Client: The target is the CBM6 domain of endo-1,4-beta-xylanase Z from Acetivibrio thermocellus: TRIEAEDYDGINSSSIEIIGVPPEGGRGIGYITSGDYLVYKSIDFGNGATSFKAKVANANTSNIELRLNGPNGTLIGTLSVKSTGDWNTYEEQTCSISKVTGINDLYLVFKGPVNIDWFTFG

The starting nanobody, numbered sequentially like the target, is: EVQLVESGGGVVQPGGSLRLSCAASGFEFSYRMLYWYRQAAGIERELIATINHLGITSYVDSVKGRFTISRDNSENTMYLQMNSLRAEDTGLYYCARRSGNYPDFLYWGQGTLVTVSS

Structure prediction before any mutation:
């Protein structure tokens, strides 16, 4: 199930803002700096998730670490965000993750700037 | 149309207080981080205080403990309570918000003048 990035339950950042996502009407998260994180509580990974997909925009590159149950919790994967050309061009990008079952709190720990619209586990 | 309108500026003696308001329209105010800037004569505008959509604030050192930023989402208004004013606080005070997408820029108000003089 798609999770909207702006529907976080917790935040650690001095810069993150909710942004508009083209085409107009969408919302996402931007103004992310390295070390920021967002918390999504009680994510149900079911009988096993092995991939992470996010809709992202980035004029450069960065990394998003996926961690469980704490900002220094179990690292299950890292999305190496590729450039999409600019901050308004969104693409789906995917990484593999360690198999995750059941309900966990998800921490998206940012290691650089990225705009993110939504994400999902598969 | 995005609009930001500052008010509340005036002339005050050192040690005095003023409360600035920033009335906003044309956007979803409650989702936006908001900024106060000031500009003294001959100097670039400087950021002095911020408040995010959750009410978390930050200040530059020169105003910490004297200025308080706040917001009232039901009235689409941001405030700056300025206490213990000093001559160096004299300048035009602007409220601002970021564009929230590319290109990144600031929407500005027209400014309200604060003069601290004896």
């Amino acid at each position: 199930t798609r999770i909207e990035a702006e529907d976080y339950d917790g935040i650690n950042s001095s810069s993150i803002e909710i942004i508009g996502v083209p085409p107009e009407g969408g919302r996402g998260i931007g103004y992310i700096t390295s070390g920021d994180y967002l918390v999504y509580k009680s994510i149900d990974f079911g009988n096993g998730a092995t991939s992470f997909k996010a809709k992202v925009a980035n004029a450069n590159t960065s990394n998003i670490e996926l961690r469980l149950n704490g900002p220094n919790g179990t690292l299950i994967g890292t999305l190496s965000v590729k450039s999409t050309g600019d901050w308004n061009t969104y693409e789906e990008q995917t990484c593999s993750i360690s198999k995750v079952t059941g309900i966990n709190d998800l921490y998206l720990v940012f290691k650089g700037p990225v705009n993110i619209d939504w994400f999902t586990f598969g | 149309e995005v609009q930001l309108v500052e008010s509340g500026g005036g002339v005050v003696q050192p040690g005095g207080s003023l409360r600035l308001s920033c009335a906003a329209s044309g956007f979803e105010f409650s989702y936006r981080m908001l900024y106060w800037y000031r500009q003294a004569a001959g100097i670039e505008r400087e950021l002095i205080a911020t408040i995010n959509h959750l009410g978390i604030t930050s200040y530059v050192d020169s105003v910490k403990g004297r200025f308080t930023i706040s917001r009232d989402n039901s009235e689409n208004t941001m405030y700056l309570q300025m206490n213990s004013l000093r001559a160096e606080d004299t300048g035009l005070y602007y409220c601002a918000r970021r564009s929230g997408n590319y290109p990144d820029f600031l929407y500005w108000g027209q400014g309200t003048l604060v003069t601290v003089s004896s």

Consultant: Every structure and binding outcome here is computed, not measured.

Client: Explain what E28T+N101S does to the nanobody's predicted binding.

Consultant: It enhances predicted binding, so this mutant becomes the parent. In CDR1, T28 gives up a salt bridge to target R27, while position 101 in CDR3 stays peripheral. Binder R32 loses a hydrogen bond to target I18, but binder R98 gains one to target S15 and a salt bridge to target E17, which may outweigh the losses.

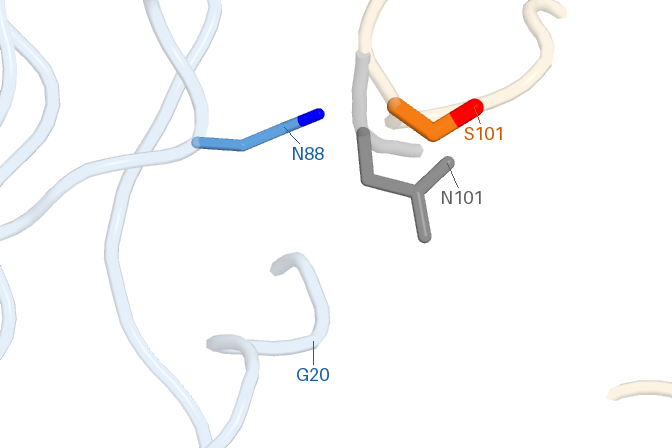
N101S beside target G20 and N88, with the old side chain gray, the new one orange and target residues blue. Each close-up shows one of several predicted models, with close polar atoms joined by dashes; some don't hold up in repeat predictions, and the text doesn't count them.

Client: How does M33D+N52Y change modelled affinity?

Consultant: It is predicted to lower it sharply, and no reliable pose emerges. Binder M33 rests against target E17 in the parent, so aspartate may set like charges together. Tyrosine also adds bulk where N52, in CDR2, grazes target S13.

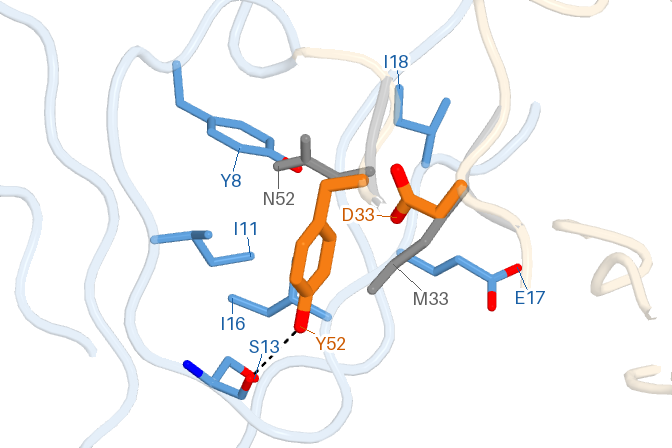
M33D+N52Y near target S13 and E17, with the parent overlaid on the new pose.

Client: Is S99Y+Y102Q expected to retain less affinity than the parent?

Consultant: Yes, it is expected to retain less. In CDR3, position 99 still only brushes target Y31. Q102 keeps contact with target W87 but lacks the backbone hydrogen bond to target N88, and binder D104 releases target Y31, suggesting a less well seated loop.

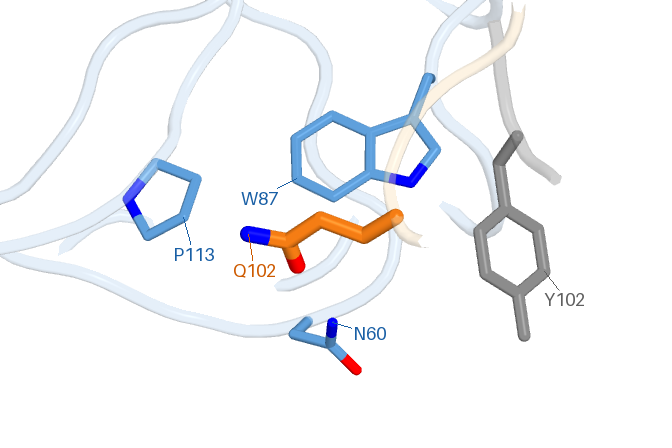
Y102Q near target W87 and P113, with the parent overlaid on the new pose.

Client: Explain what R32W+H53F does.

Consultant: It greatly impairs predicted binding, leaving the pose uncertain. The parent's R32 forms a salt bridge with target E17, and its H53 hydrogen-bonds to target Y8. Tryptophan lacks the charge and phenylalanine the polar atoms, so either loss could matter.

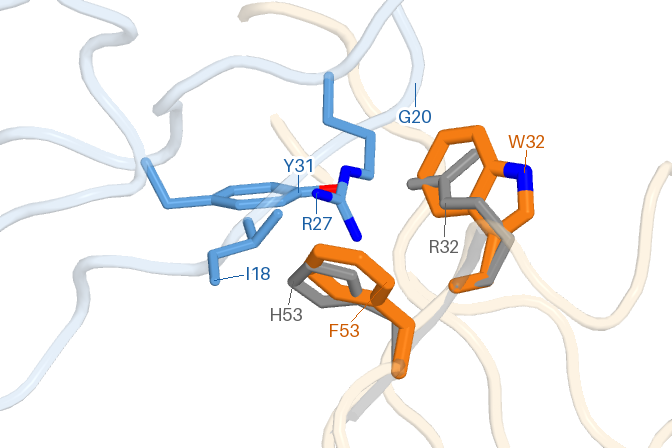
R32W+H53F near target I18, R27 and Y31, with the parent overlaid on the new pose.

Client: How does R32P+L54M change computed affinity?

Consultant: It is predicted to lower it. Proline cannot keep binder R32's salt bridge to target E17. In CDR2, L54 hardly reaches target I11, whereas M54 lies against target Y8, apparently without making up the difference.

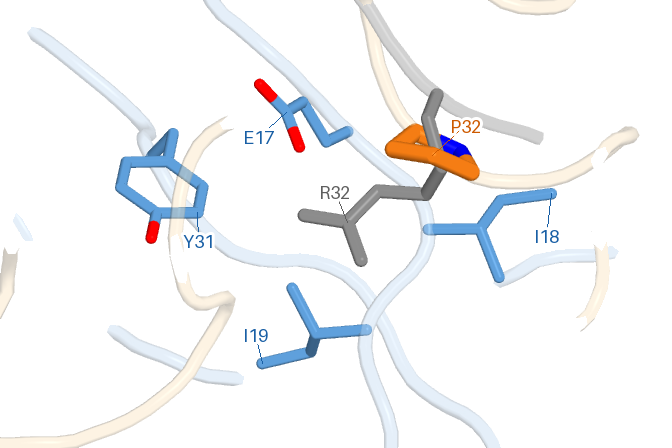
R32P beside target E17, I18 and I19.

Client: Does Y31R+G100V retain less predicted affinity than the parent?

Consultant: Yes, far less, with no dependable pose. Binder Y31 leans on target I18 and R27, where arginine might meet repulsion. Binder G100 hydrogen-bonds through its backbone to the target's own Y31, and a branched valine may not fit there.

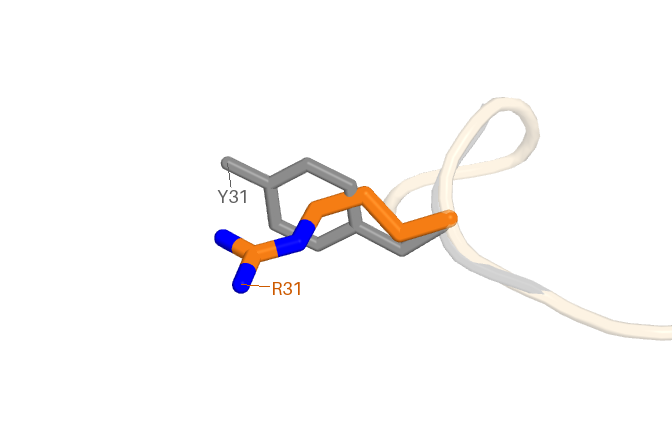
Y31R with the parent overlaid on the new pose and no target residue near enough to draw.

Client: Explain the effect of M33A+Y102Q.

Consultant: It severely impairs modelled binding, and the pose is unresolved. Alanine removes most of the side chain that covers target E17, while glutamine replaces the ring against target W87. Y102Q fares less badly alongside S99Y, which casts suspicion on M33A without isolating it.

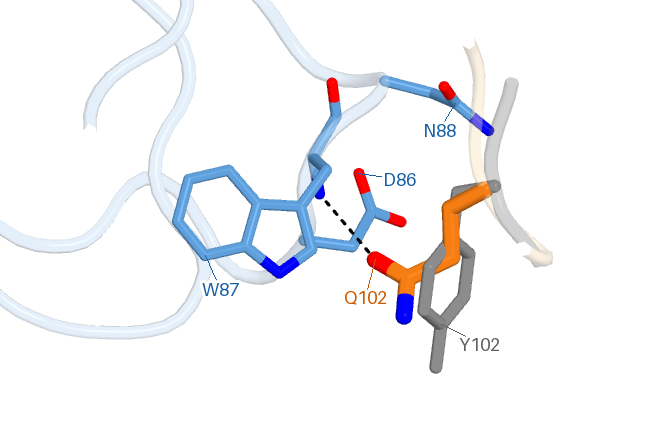
Y102Q beside target D86, W87 and N88.

Client: How does H53L+Y102M change modelled affinity?

Consultant: It is predicted to raise it greatly, making this the parent. L53 trades a hydrogen bond to target Y8 for packing against target E17, and M102 preserves the contacts with target W87 and N88. Binder Y31 and N52 gain hydrogen bonds to the backbones of target I18 and S13, respectively. The aliphatic replacements may let the loops settle closer, though their contributions cannot be separated.

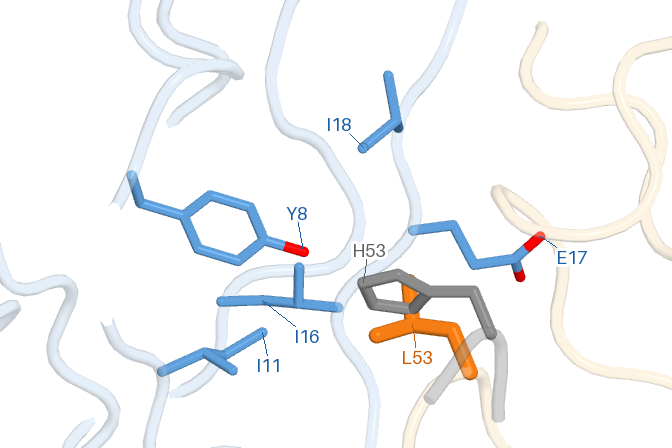
H53L among target Y8, I16 and E17.

Client: Is S101N+M102Q expected to retain less affinity than this parent?

Consultant: No, it is expected to retain about the same, so the parent stays. N101 picks up contact with target P22. Like methionine, Q102 lies against target W87 and bonds to target N88 through its backbone, so a flexible polar side chain seems acceptable there.

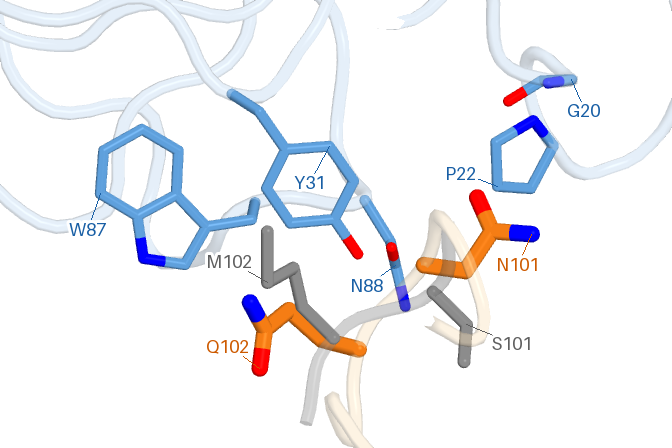
S101N+M102Q beside target P22, W87 and N88.

Client: Explain what R32Y+G100I does.

Consultant: It strongly impairs predicted binding and changes the pose. Y32 sits against target Y31, abandoning arginine's salt bridge to target E17 and its contacts with I18 and I19. I100 meets target Y31 and W87 but lacks glycine's backbone hydrogen bond. The new packing seems a poor substitute for those polar links.

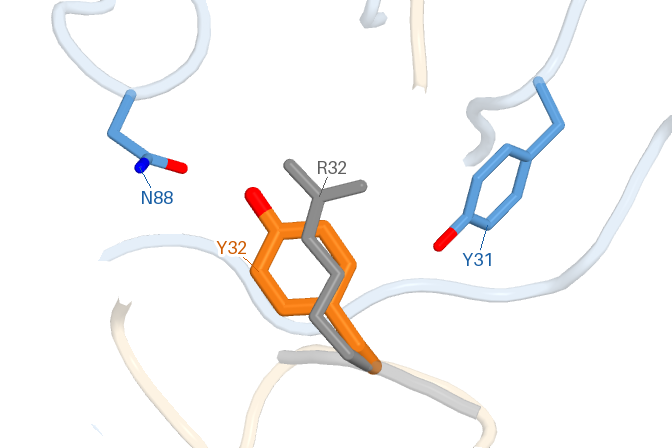
R32Y near target Y31 and N88, with the parent overlaid on the new pose.

Client: How does N52L+M102T change computed affinity?

Consultant: It is predicted to lower it greatly. Leucine still touches target S14 but cannot reproduce asparagine's hydrogen bonds to the backbone of target S13 and S14. T102 scarcely reaches target W87 and N88, perhaps because it is short and branched.

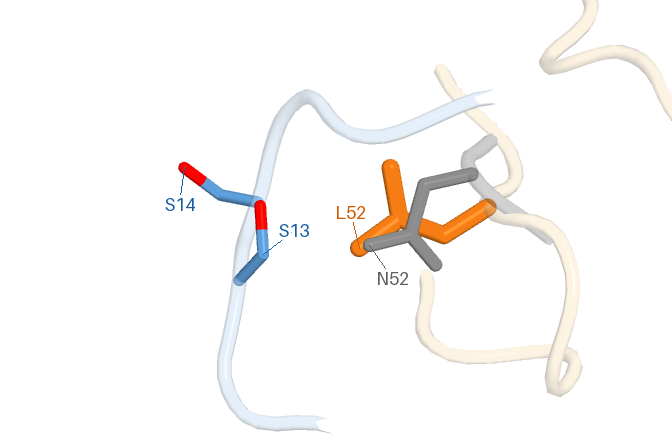
N52L beside target S13 and S14.

Client: Does S99E+M102Y retain less predicted affinity than the parent?

Consultant: Yes, it is predicted to retain less. E99 stays marginal, while Y102 engages target Y31, W87 and N88. However, binder M33, N52 and D104 lose hydrogen bonds to target E17, S14 and Y31, respectively, so local gains may come at the expense of the wider fit.

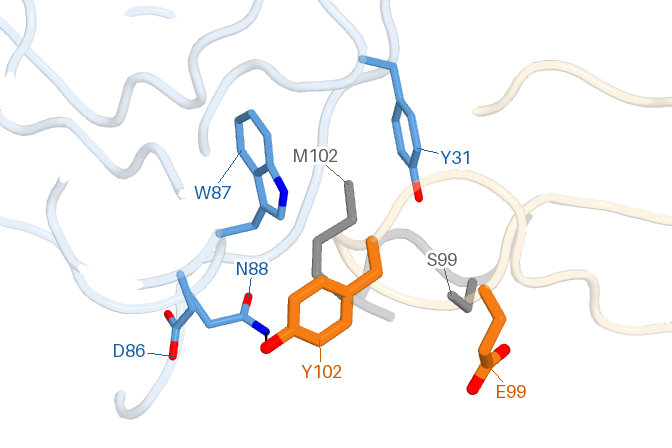
S99E+M102Y beside target Y31, W87 and N88.

Client: Explain the effect of Y31I+R98W.

Consultant: It badly impairs modelled binding, with no trustworthy pose. Tryptophan cannot supply binder R98's salt bridge to target E17 and may disturb its bond to target S15. Isoleucine removes the ring and hydroxyl with which binder Y31 meets target I18 and R27.

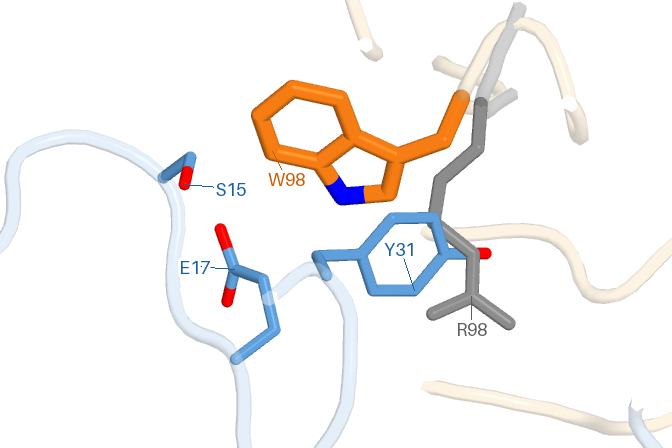
R98W near target S15, E17 and Y31, with the parent overlaid on the new pose.

Client: How does L53I+M102Q change modelled affinity?

Consultant: It is predicted to raise it, and this mutant becomes the parent. Position 53 shifts from target E17 to I16, a more natural partner for a hydrophobic side chain. Q102 keeps methionine's contacts and adds packing against target N88. Either replacement could contribute.

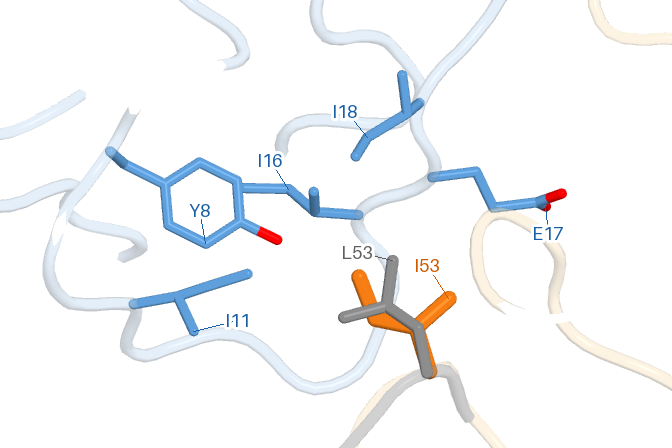
L53I among target I11, I16 and E17.

Client: Is S101L+D104V expected to retain less affinity than this parent?

Consultant: Yes, far less is predicted. L101 reaches target P22, but V104 loses aspartate's hydrogen bond and close packing with target Y31. That probably removes an anchor for CDR3.

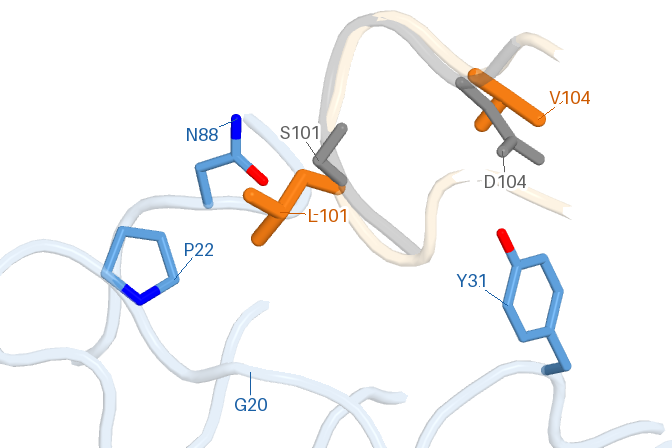
S101L+D104V beside target P22, Y31 and N88.

Client: Explain what R32S+D104Q does.

Consultant: It greatly impairs predicted binding, and no convincing pose remains. Serine has neither the reach nor the charge to pair with target E17. Glutamine changes the length and charge of the side chain bonded to target Y31.

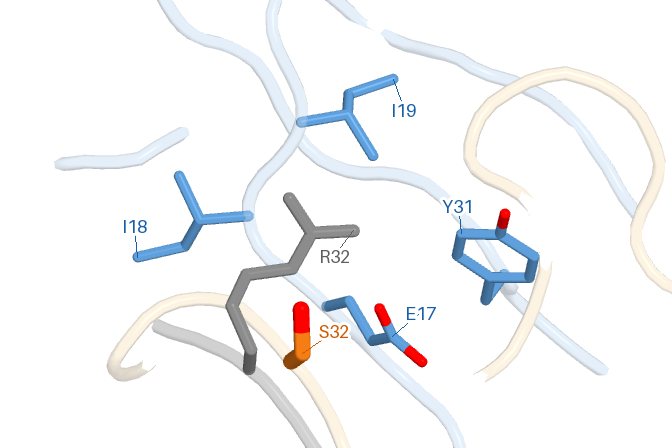
R32S beside target E17, I18 and I19.

Client: How does R32Q+R98F change computed affinity?

Consultant: It is predicted to lower it steeply, leaving the placement uncertain. Both binder arginines form salt bridges with target E17 in the parent, so neutral replacements plausibly leave that carboxylate without a countercharge.

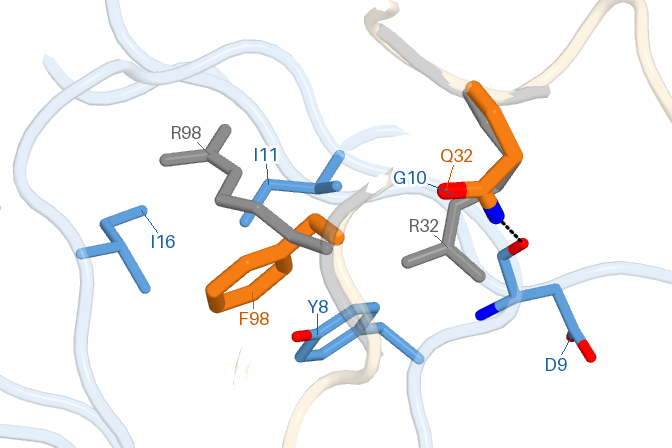
R32Q+R98F near target Y8, I11 and I16, with the parent overlaid on the new pose.

Client: Does G100M+S101L retain less predicted affinity than the parent?

Consultant: Yes, much less is predicted. M100 loses glycine's backbone bond to target Y31, although L101 gains contacts with target G20, P22 and N88. Binder R98 and D104 also lose hydrogen bonds to target S15 and Y31, suggesting that the added bulk rearranges CDR3.

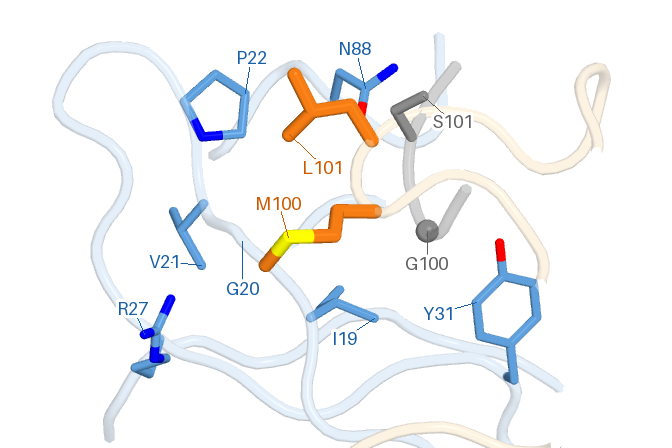
G100M+S101L among target G20, P22, Y31 and N88.

Client: Which design ranks highest overall?

Consultant: The one carrying E28T+H53I+N101S+Y102Q relative to the start. It is predicted to bind far better than the start, with a confidently modelled interface: EVQLVESGGGVVQPGGSLRLSCAASGFTFSYRMLYWYRQAAGIERELIATINILGITSYVDSVKGRFTISRDNSENTMYLQMNSLRAEDTGLYYCARRSGSQPDFLYWGQGTLVTVSS

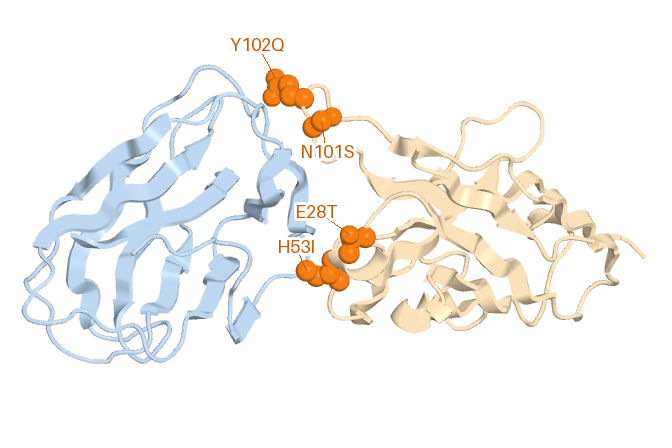
The final complex, with the target pale blue, the binder pale orange and side chains that differ from the start as orange spheres.

Client: What does this target want from a binder?

Consultant: The predictions favor arginines at binder positions 32 and 98 pairing with target E17, with binder M33 packed against the same residue. They also favor binder Y31 against target I18 and R27, binder N52 bonding to the backbone of target S14, and binder G100 and D104 holding target Y31.

Binder position 53 seems best suited to an aliphatic side chain, such as isoleucine against target I16. Position 102 suits a flexible glutamine or methionine that reaches target W87 while keeping the backbone bond to target N88. The salt bridge from binder position 28 appears dispensable.

Because the replacements come in pairs, these individual preferences are inferences. The predictions argue against neutralizing either arginine, shortening M33 or making it acidic, enlarging G100, or putting hydrophobic residues at 52 and 104, even when the mutant gains packing elsewhere.